Engineer: How does a small helical binder grip a site that mixes exposed loop backbone, hydrophobic side chains and charges of both signs? The target is a DUF4352 domain-containing protein from Microbacterium.

Its sequence is: MALALCVGLVACSAEATTDPSEGTKPAATSSASPDASPTVGTAPTPNAGSTDPDQPVVKVERAGQSEAPSVTADPADTDEPVEYGDDVSVRIDDVSFAAETSQGPGSFPGREYARLTLSIENGSSDPIDLGTSVLTVLDASGAAAVRVYAAEADTVDFAGALAPGDTATASYAFAIPADARDEVTVVVDFDGEHTSAVFRGGLD

The starting minibinder, 74 residues long, is: SSEFVKRLFAELSKKLTDLIEEGRETKDLELINEKWDEILQDHAAKSGNHGKFRIIGDKMMRAAFNELDEIFAQ

Here is the predicted structure of the unmutated complex.
Amino acid sequence: MALALCVGLVACSAEATTDPSEGTKPAATSSASPDASPTVGTAPTPNAGSTDPDQPVVKVERAGQSEAPSVTADPADTDEPVEYGDDVSVRIDDVSFAAETSQGPGSFPGREYARLTLSIENGSSDPIDLGTSVLTVLDASGAAAVRVYAAEADTVDFAGALAPGDTATASYAFAIPADARDEVTVVVDFDGEHTSAVFRGGLD
Amino acid sequence: SSEFVKRLFAELSKKLTDLIEEGRETKDLELINEKWDEILQDHAAKSGNHGKFRIIGDKMMRAAFNELDEIFAQ
């Protein structure tokens, strides 16, 4: 009848047919990098592509960035700041817990989540572009928690330029059931000049 | 590499576009949420070691969430 409505004319489906082998794992050569192998039928794990236990999540590759981050900081407990030698610091300012109650699309009533409020203080002399910031939360097994996008979680990502002397604040929500909160790793990859800020501990 | 990440991006984009269209056409909340959850879980699992896919994918997920919310508010 309505035929999927012409949407089926997205002819691009034919593209897949003519070149199924064209979709050859481009990884065959160019991705000889071992870090790309997580696609081998195993669920991606946090240690895929990272051998440094203090940087458990592979950093974002950013345009124009050809070298490893030059500014480093050790992991901190979840209630302590991660401090860099250039006077940049990252902190989890608040952790609260809730269960979703919204009945709208993309919401799952009863799903427990943690809401993290974070800040980045730029004590350095250089601006920091936060537009490529990424947060990851890993449970004790190293599996990544899904994000909660429901409006009631009231989240806002790091974004924009952070001038020297300024502080940026952001909030993120992750589905973390109560029995998984005793041991998490929170990883904040906020730019290319700094190693990711890593927090380990419980979310109380 | 770059080709694999492009494929991940294209797959996510198609899934979200199809989901939005299906939400617009059906207004079937239970169906949309079932599919949303599948996309959400797959994104979390695949984004752990592909940071560019994680950044762009998170923005796409938030945009799709907002679009669906608007559709169902009508």
């Amino acid at each position: 009848m309505a035929l999927a409505l012409c949407v089926g004319l997205v002819a691009c489906s034919a593209e897949a047919t003519t070149d199924p082998s064209e979709g050859t794992k481009p990884a065959a050569t160019s991705s000889a990098s071992p870090d790309a192998s997580p696609t081998v039928g195993t669920a991606p794990t946090p240690n895929a592509g990272s051998t440094d236990p203090d940087q458990p999540v592979v950093k974002v590759e950013r345009a124009g960035q050809s070298e490893a981050p030059s500014v480093t900081a050790d992991p901190a407990d979840t209630d302590e700041p991660v401090e860099y030698g250039d006077d940049v610091s990252v902190r989890i300012d608040d952790v609260s817990f809730a269960a979703e109650t919204s009945q709208g699309p993309g919401s799952f009533p009863g799903r427990e989540y943690a809401r993290l409020t974070l800040s980045i203080e730029n004590g350095s002399s250089d601006p920091i572009d936060l537009g490529t910031s990424v947060l990851t939360v890993l449970d004790a097994s190293g599996a990544a928690a899904v994000r909660v996008y429901a409006a009631e979680a009231d989240t806002v990502d790091f974004a924009g330029a952070l001038a020297p002397g300024d502080t940026a604040t952001a909030s993120y929500a992750f589905a973390i059931p109560a029995d998984a909160r005793d041991e998490v790793t929170v990883v904040v990859d906020f730019d290319g000049e700094h190693t990711s800020a890593v927090f380990r501990g419980g979310l109380d | 590499s770059s080709e694999f990440v492009k494929r991940l991006f294209a797959e996510l984009s198609k899934k979200l576009t199809d989901l939005i269209e299906e939400g617009r056409e059906t207004k079937d909340l239970e169906l949309i949420n079932e599919k949303w959850d599948e996309i959400l879980q797959d994104h979390a699992a695949k984004s752990g070691n592909h940071g560019k896919f994680r950044i762009i994918g998170d923005k796409m997920m938030r945009a799709a969430f907002n679009e669906l919310d608007e559709i169902f508010a009508q």

Analyst: It has to suit each kind of surface while keeping its own fold. We can compare each mutant with the incumbent, the best design so far. All structures, and all gains, losses and neutral effects, are computed estimates rather than measurements.

Engineer: What does A45L+R62H do to the binder?

Analyst: Ala45 in helix 2 has no lasting target contact. Arg62 in helix 3 lies near the target's like-charged Arg147, but packs against Tyr149, hydrogen-bonds to Thr155 and forms a salt bridge with Asp157. Predicted binding is weaker. The mutant cannot be placed reliably, so its contacts are unknown. A shorter, mostly neutral histidine probably loses the salt bridge, though Leu45 may also contribute.

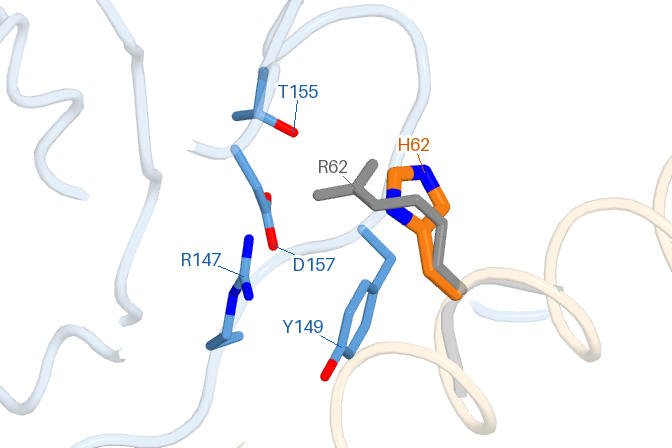
R62H is overlaid on the earlier pose, with the old side chain gray, the new one orange, and target Arg147, Tyr149, Thr155 and Asp157 blue. Dashes in these pictures mark polar contacts in a single prediction; the text counts only contacts that most of the models share.

Engineer: And F4R+E25D, in helix 1?

Analyst: Phe4 rests against target Thr39, while Glu25 has no regular partner on the target. The pair is predicted to be tolerated. The binder shifts and neither new residue holds a contact, suggesting that the Thr39 packing is dispensable.

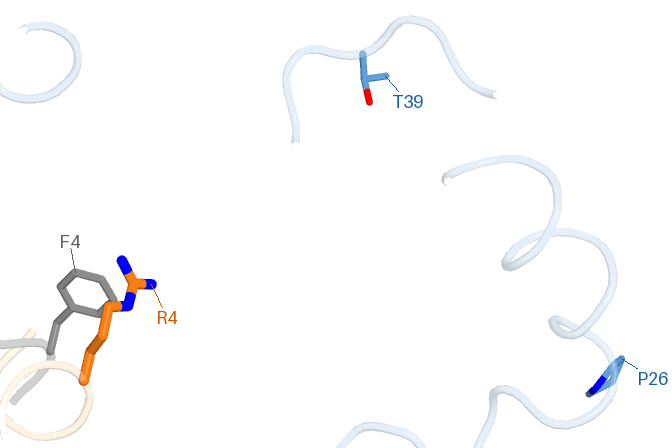
F4R is shown with target Pro26 and Thr39.

Engineer: What about F4D+E25S?

Analyst: Again, the contact at stake is Phe4 against target Thr39. Predicted binding is essentially unchanged. Neither replacement engages the target in the shifted pose, so position 4 seems indifferent to the sign of its charge.

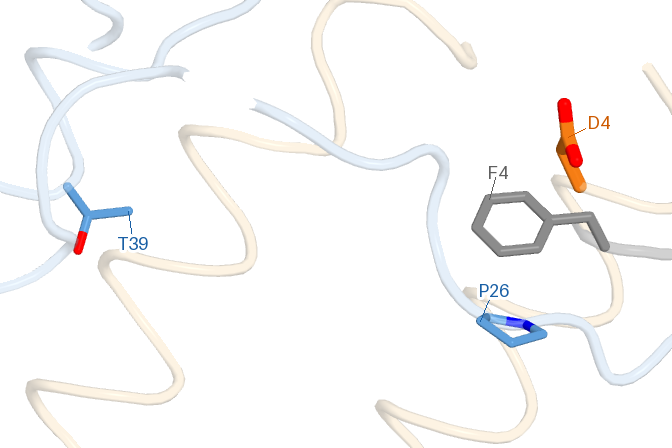
F4D is shown with target Pro26 and Thr39.

Engineer: How does R7E+L29A fare?

Analyst: Arg7 in helix 1 makes no consistent contact, whereas Leu29 in helix 2 covers Gly104 and Pro105 of a target loop. The modelled interface deteriorates, and no dependable pose emerges. Alanine may be too small to cover that loop, but the charge reversal at position 7 could matter too.

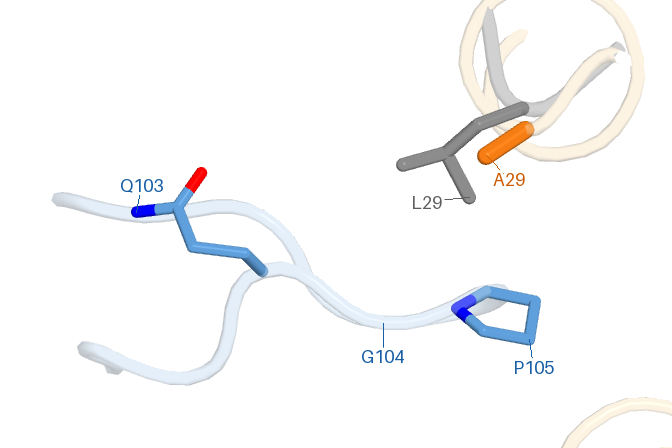
L29A is overlaid on the earlier pose beside target Gln103, Gly104 and Pro105.

Engineer: What happens with E3D+R7N?

Analyst: Neither Glu3 nor Arg7, both in helix 1, holds on to the target. The modelled interface is about as good as before. The pose moves, but the replacements also lack steady partners, which probably explains the neutral result.

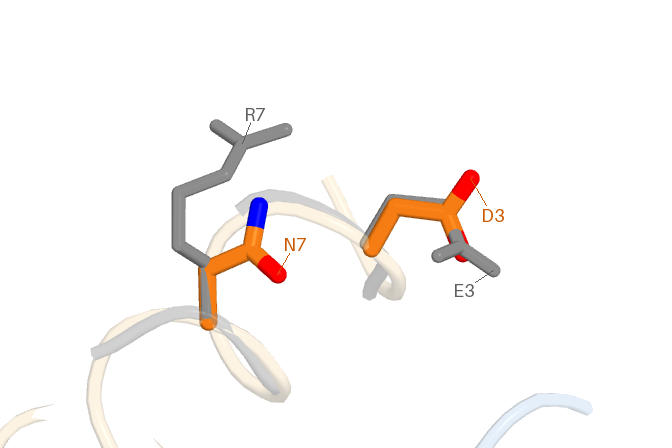
E3D+R7N is shown with the old binder overlaid on the new pose and no target residue close enough to draw.

Engineer: And F65W?

Analyst: Phe65 in helix 3 sits against target Gly106, Tyr149 and Ala150. The substitution is predicted to be damaging. There is no trustworthy pose to inspect, but the larger indole may fit poorly where these two target loops meet.

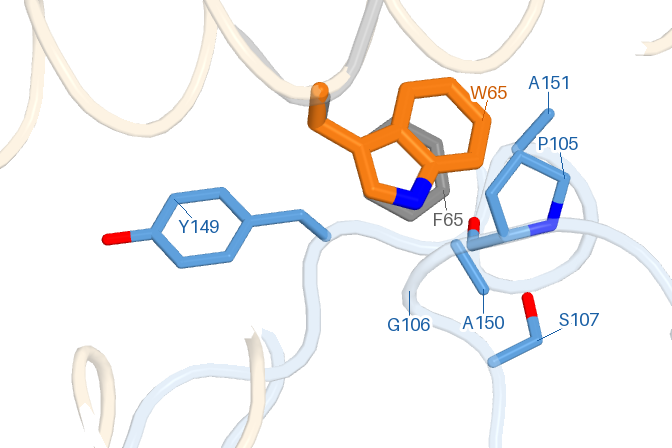
F65W is overlaid on the earlier pose near target Gly106, Tyr149 and Ala150.

Engineer: What does E3D do alone?

Analyst: Glu3 has no stable target contact, and predicted binding stays about level. Asp3 finds none either, although the pose shifts. Shortening this acidic side chain appears to matter little.

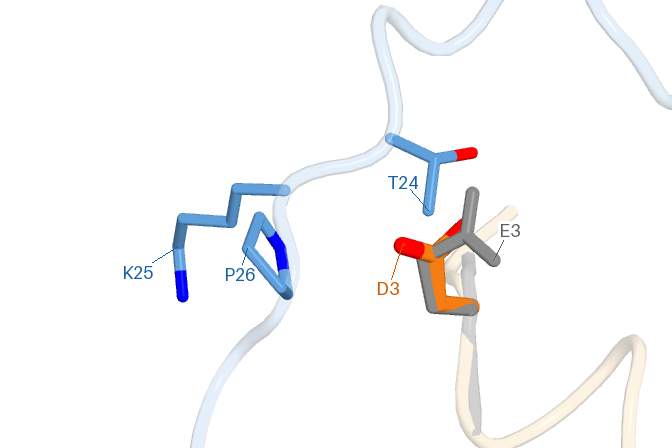
E3D is shown near target Thr24, Lys25 and Pro26, with the old binder overlaid on the new pose.

Engineer: What about W36Y+F65H?

Analyst: Trp36 in helix 2 contacts target Gly106, Phe108 and Tyr149, while Phe65 meets Gly106, Tyr149 and Ala150. Together the substitutions are predicted to be tolerated. His65 keeps those partners, but Tyr36 retains only Gly106. The shifted binder loses some other packing, while its Arg54 gains a hydrogen bond to the backbone of target Leu135, perhaps compensating. A compact ring seems to fit position 65.

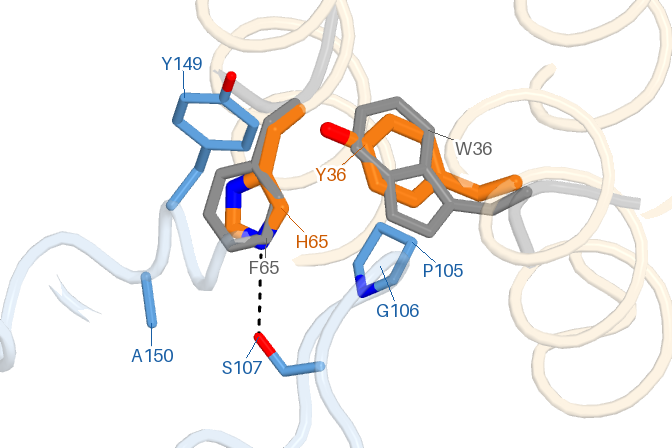
W36Y+F65H is shown near target Gly106, Tyr149 and Ala150, with the old binder overlaid on the new pose.

Engineer: How does F4K+G48V compare?

Analyst: Phe4 lies on target Thr39, and Gly48 in helix 2 only grazes target Val57 and Val58. Predicted binding is much stronger, making this mutant the incumbent. Lys4 has no steady contact, and Val48 brushes the same valines plus Ala144. As the pose shifts, binder Asp58 gains a hydrogen bond to target Tyr149, and binder Leu29 leaves target Gly104. Replacing glycine may restrain the backbone and add hydrophobic surface, but neither substitution is isolated, and the contacts hardly explain so large a gain.

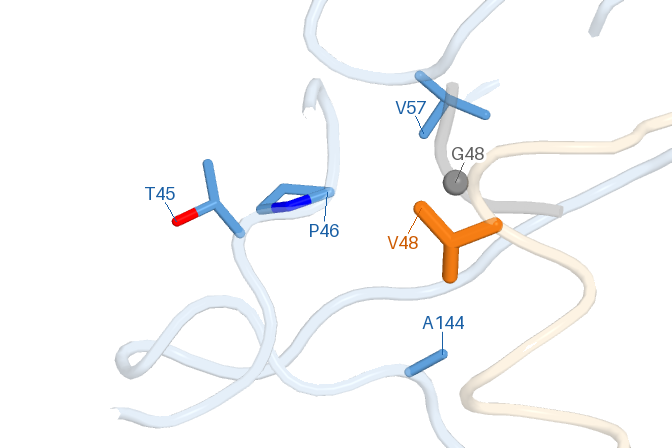
G48V is shown with target Thr45, Pro46, Val57 and Ala144.

Engineer: On that background, what does L40P+K52D do?

Analyst: Leu40 in helix 2 packs against target Val146 and Tyr149. Lys52 in helix 3 skims target Ser13, Thr17, Val60 and Glu61. The modelled interface deteriorates. Pro40 keeps only Val146, and Asp52 just brushes Val60. Despite new contacts elsewhere, binder Trp36 and Arg62 both lose their packing against target Tyr149. Proline may distort the helix, and aspartate may be unwelcome near target Glu61.

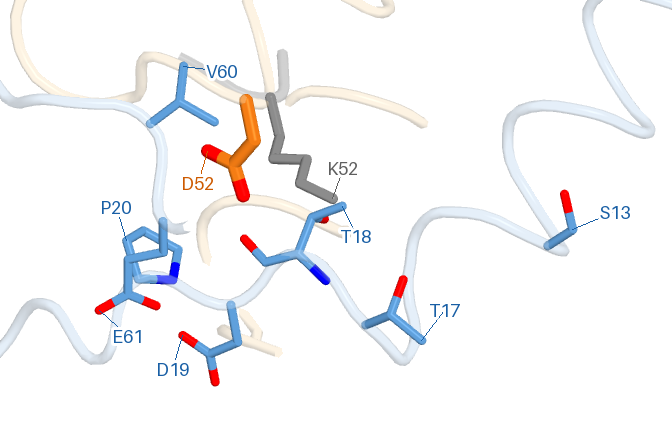
K52D is shown with target Ser13, Thr17, Val60 and Glu61.

Engineer: And A45F?

Analyst: Ala45 has no persistent target partner. The substitution is predicted to be neutral. Phe45 finds no partner either, so its bulk apparently goes unused, although the shifted pose brings binder Asn49 against target Val58.

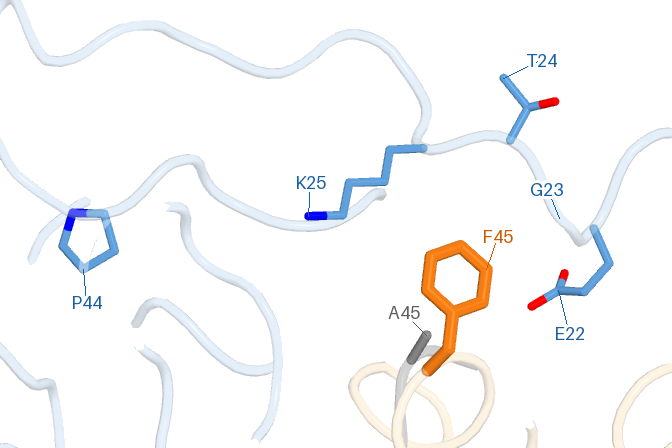
A45F is shown with target Glu22, Thr24, Lys25 and Pro44.

Engineer: What comes of D37E+L40E?

Analyst: Both are in helix 2, where Asp37 touches target Phe108 and Leu40 touches target Val146 and Tyr149. The modelled interface improves, and both substitutions carry forward. In the adjusted pose, Glu37 stays on Phe108. Glu40 gives up Tyr149 but keeps Val146 and forms a salt bridge with target Arg111. Glutamate offers both methylenes for packing and a terminal charge, a plausible explanation, though the two substitutions' shares are unknown.

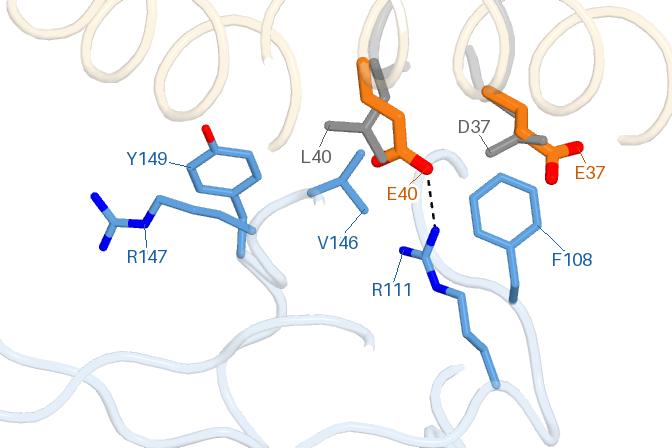
D37E+L40E is shown with target Phe108, Arg111, Val146 and Tyr149.

Engineer: What about R54M?

Analyst: Arg54 in helix 3 lies along a target strand, packing against Val134 and hydrogen-bonding to the Leu135 backbone. Predicted binding hardly changes, so the incumbent stays. Met54 keeps the packing without the hydrogen bond, and the shift brings binder Asp58 near the like-charged target Asp157. A long side chain against Val134 may be enough here.

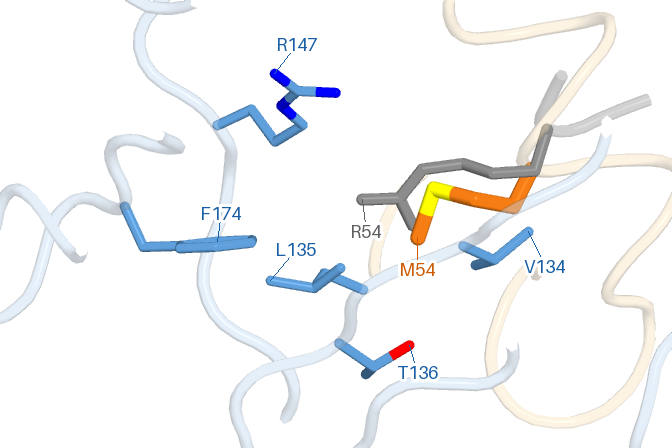
R54M is shown with target Val134, Leu135 and Thr136.

Engineer: How does N33T+E40Y fare?

Analyst: Asn33 in helix 2 nestles against target Pro105 and Phe108 and hydrogen-bonds to the backbone of Gly106 and Ser107. Glu40 engages target Arg111 and Val146. Predicted binding is far weaker. Thr33 retains only Phe108. Tyr40 packs against target Val146, Arg147 and Tyr149 and bonds to the Arg147 backbone, but the salt bridge is gone, and the shifted binder loses packing at Ala44 and Ile55. Threonine probably cannot reach the loop backbone as asparagine does, though either substitution could drive the loss.

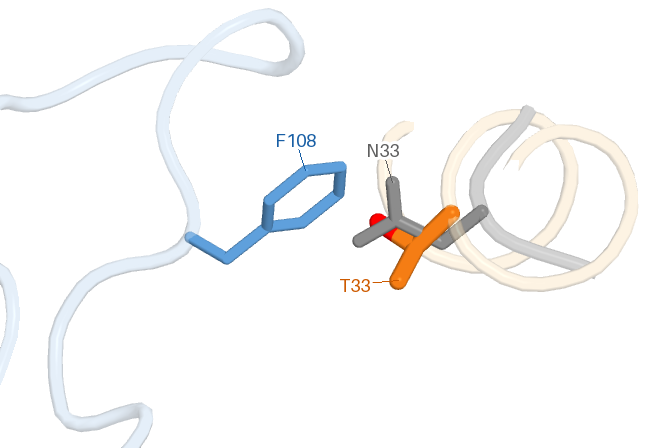
N33T is shown beside target Phe108, with the old binder overlaid on the new pose.

Engineer: And I55L?

Analyst: Ile55 in helix 3 sits on target Val60, Thr132 and Val134. The substitution is predicted to be advantageous and joins the incumbent. Leu55 has the same partners in a shifted pose, so the contacts alone don't explain the gain. Leucine branches farther from the backbone, which may suit both the helix and this patch better.

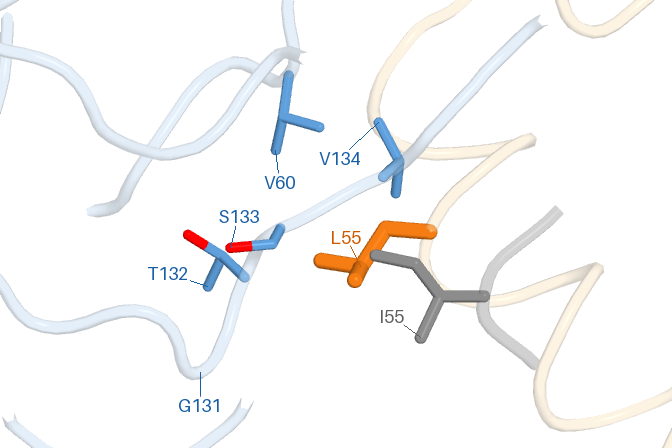
I55L is shown with target Val60, Thr132 and Val134.

Engineer: What happens with W36K+E40F?

Analyst: Trp36 spans target Gly106, Phe108 and Tyr149, while Glu40 pairs with target Arg111 and touches Val146. The modelled interface deteriorates sharply. Lys36 keeps Phe108 and hydrogen-bonds to the backbone of target Pro105 and Ser107. Phe40 meets target Phe108, Val146 and Tyr149. Other contacts form as the pose shifts, but binder Leu29 and Asn33 lose part of their hold on the loop around target Pro105. Losing the ring at position 36, the salt bridge at position 40, or both probably outweighs the additions.

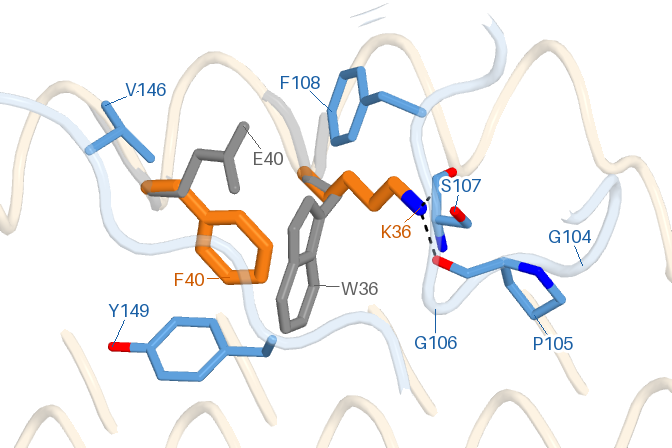
W36K+E40F is shown near target Pro105, Phe108, Val146 and Tyr149, with the old binder overlaid on the new pose.

Engineer: What about K4Q+L29Y?

Analyst: Lys4 has no regular contact, and in the incumbent Leu29 covers target Gly104 and Pro105. The pair is predicted to be tolerated, without displacing the incumbent. Gln4 remains unengaged, while Tyr29 keeps the packing and hydrogen-bonds to target Gln103. With the shift, binder Asn33 also bonds to the Gly104 backbone. These bonds may merely replace ones made with water.

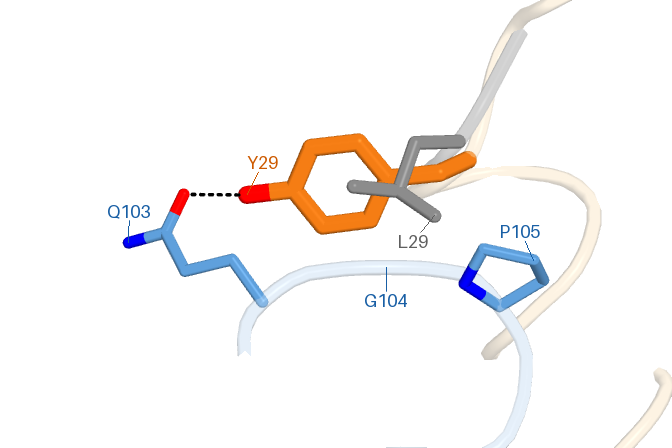
L29Y is shown with target Gln103, Gly104 and Pro105.

Engineer: Which design is best overall?

Analyst: The one carrying F4K+D37E+L40E+G48V+I55L. Its predicted binding is far stronger than the starting design's, and its interface is modelled with confidence.

Its sequence is: SSEKVKRLFAELSKKLTDLIEEGRETKDLELINEKWEEIEQDHAAKSVNHGKFRLIGDKMMRAAFNELDEIFAQ

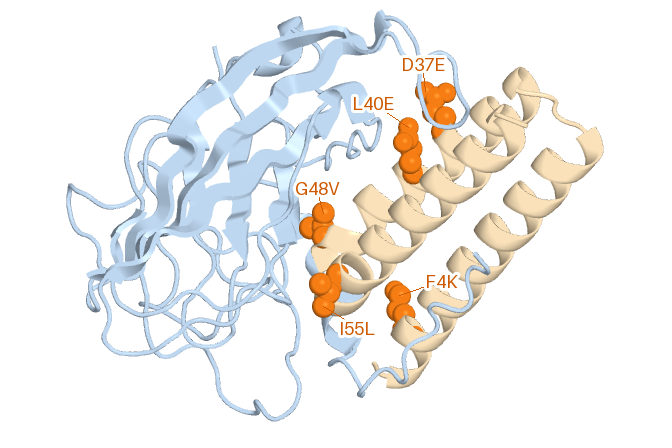
The final complex is shown with the target pale blue, the binder pale orange, and side chains that differ from the start as orange spheres.

Engineer: So what does this target want from a binder?

Analyst: The predictions favor an interface carried by helices 2 and 3. Against the target loop from Gly104 to Phe108, they favor leucine or tyrosine at binder position 29, Asn33 for backbone hydrogen bonds, and an aromatic ring at 36. Glu37 and Glu40 are favored together, with Glu40 reaching target Arg111. Val48, which arrives alongside Lys4, ends up against target Val57 and shares a backbone hydrogen bond with Val58.

On helix 3, they favor leucine over isoleucine at 55 and a compact ring at 65. The best design also keeps binder Asp58 and Arg62 paired with target Arg147 and Asp157, respectively. Binder positions 3, 4, 25 and 54 look more permissive.

The predictions argue against tryptophan at 65. With less certainty, because these substitutions come in pairs, they also disfavor alanine at 29, threonine at 33, lysine at 36, proline or an aromatic ring at 40, aspartate at 52 and histidine at 62.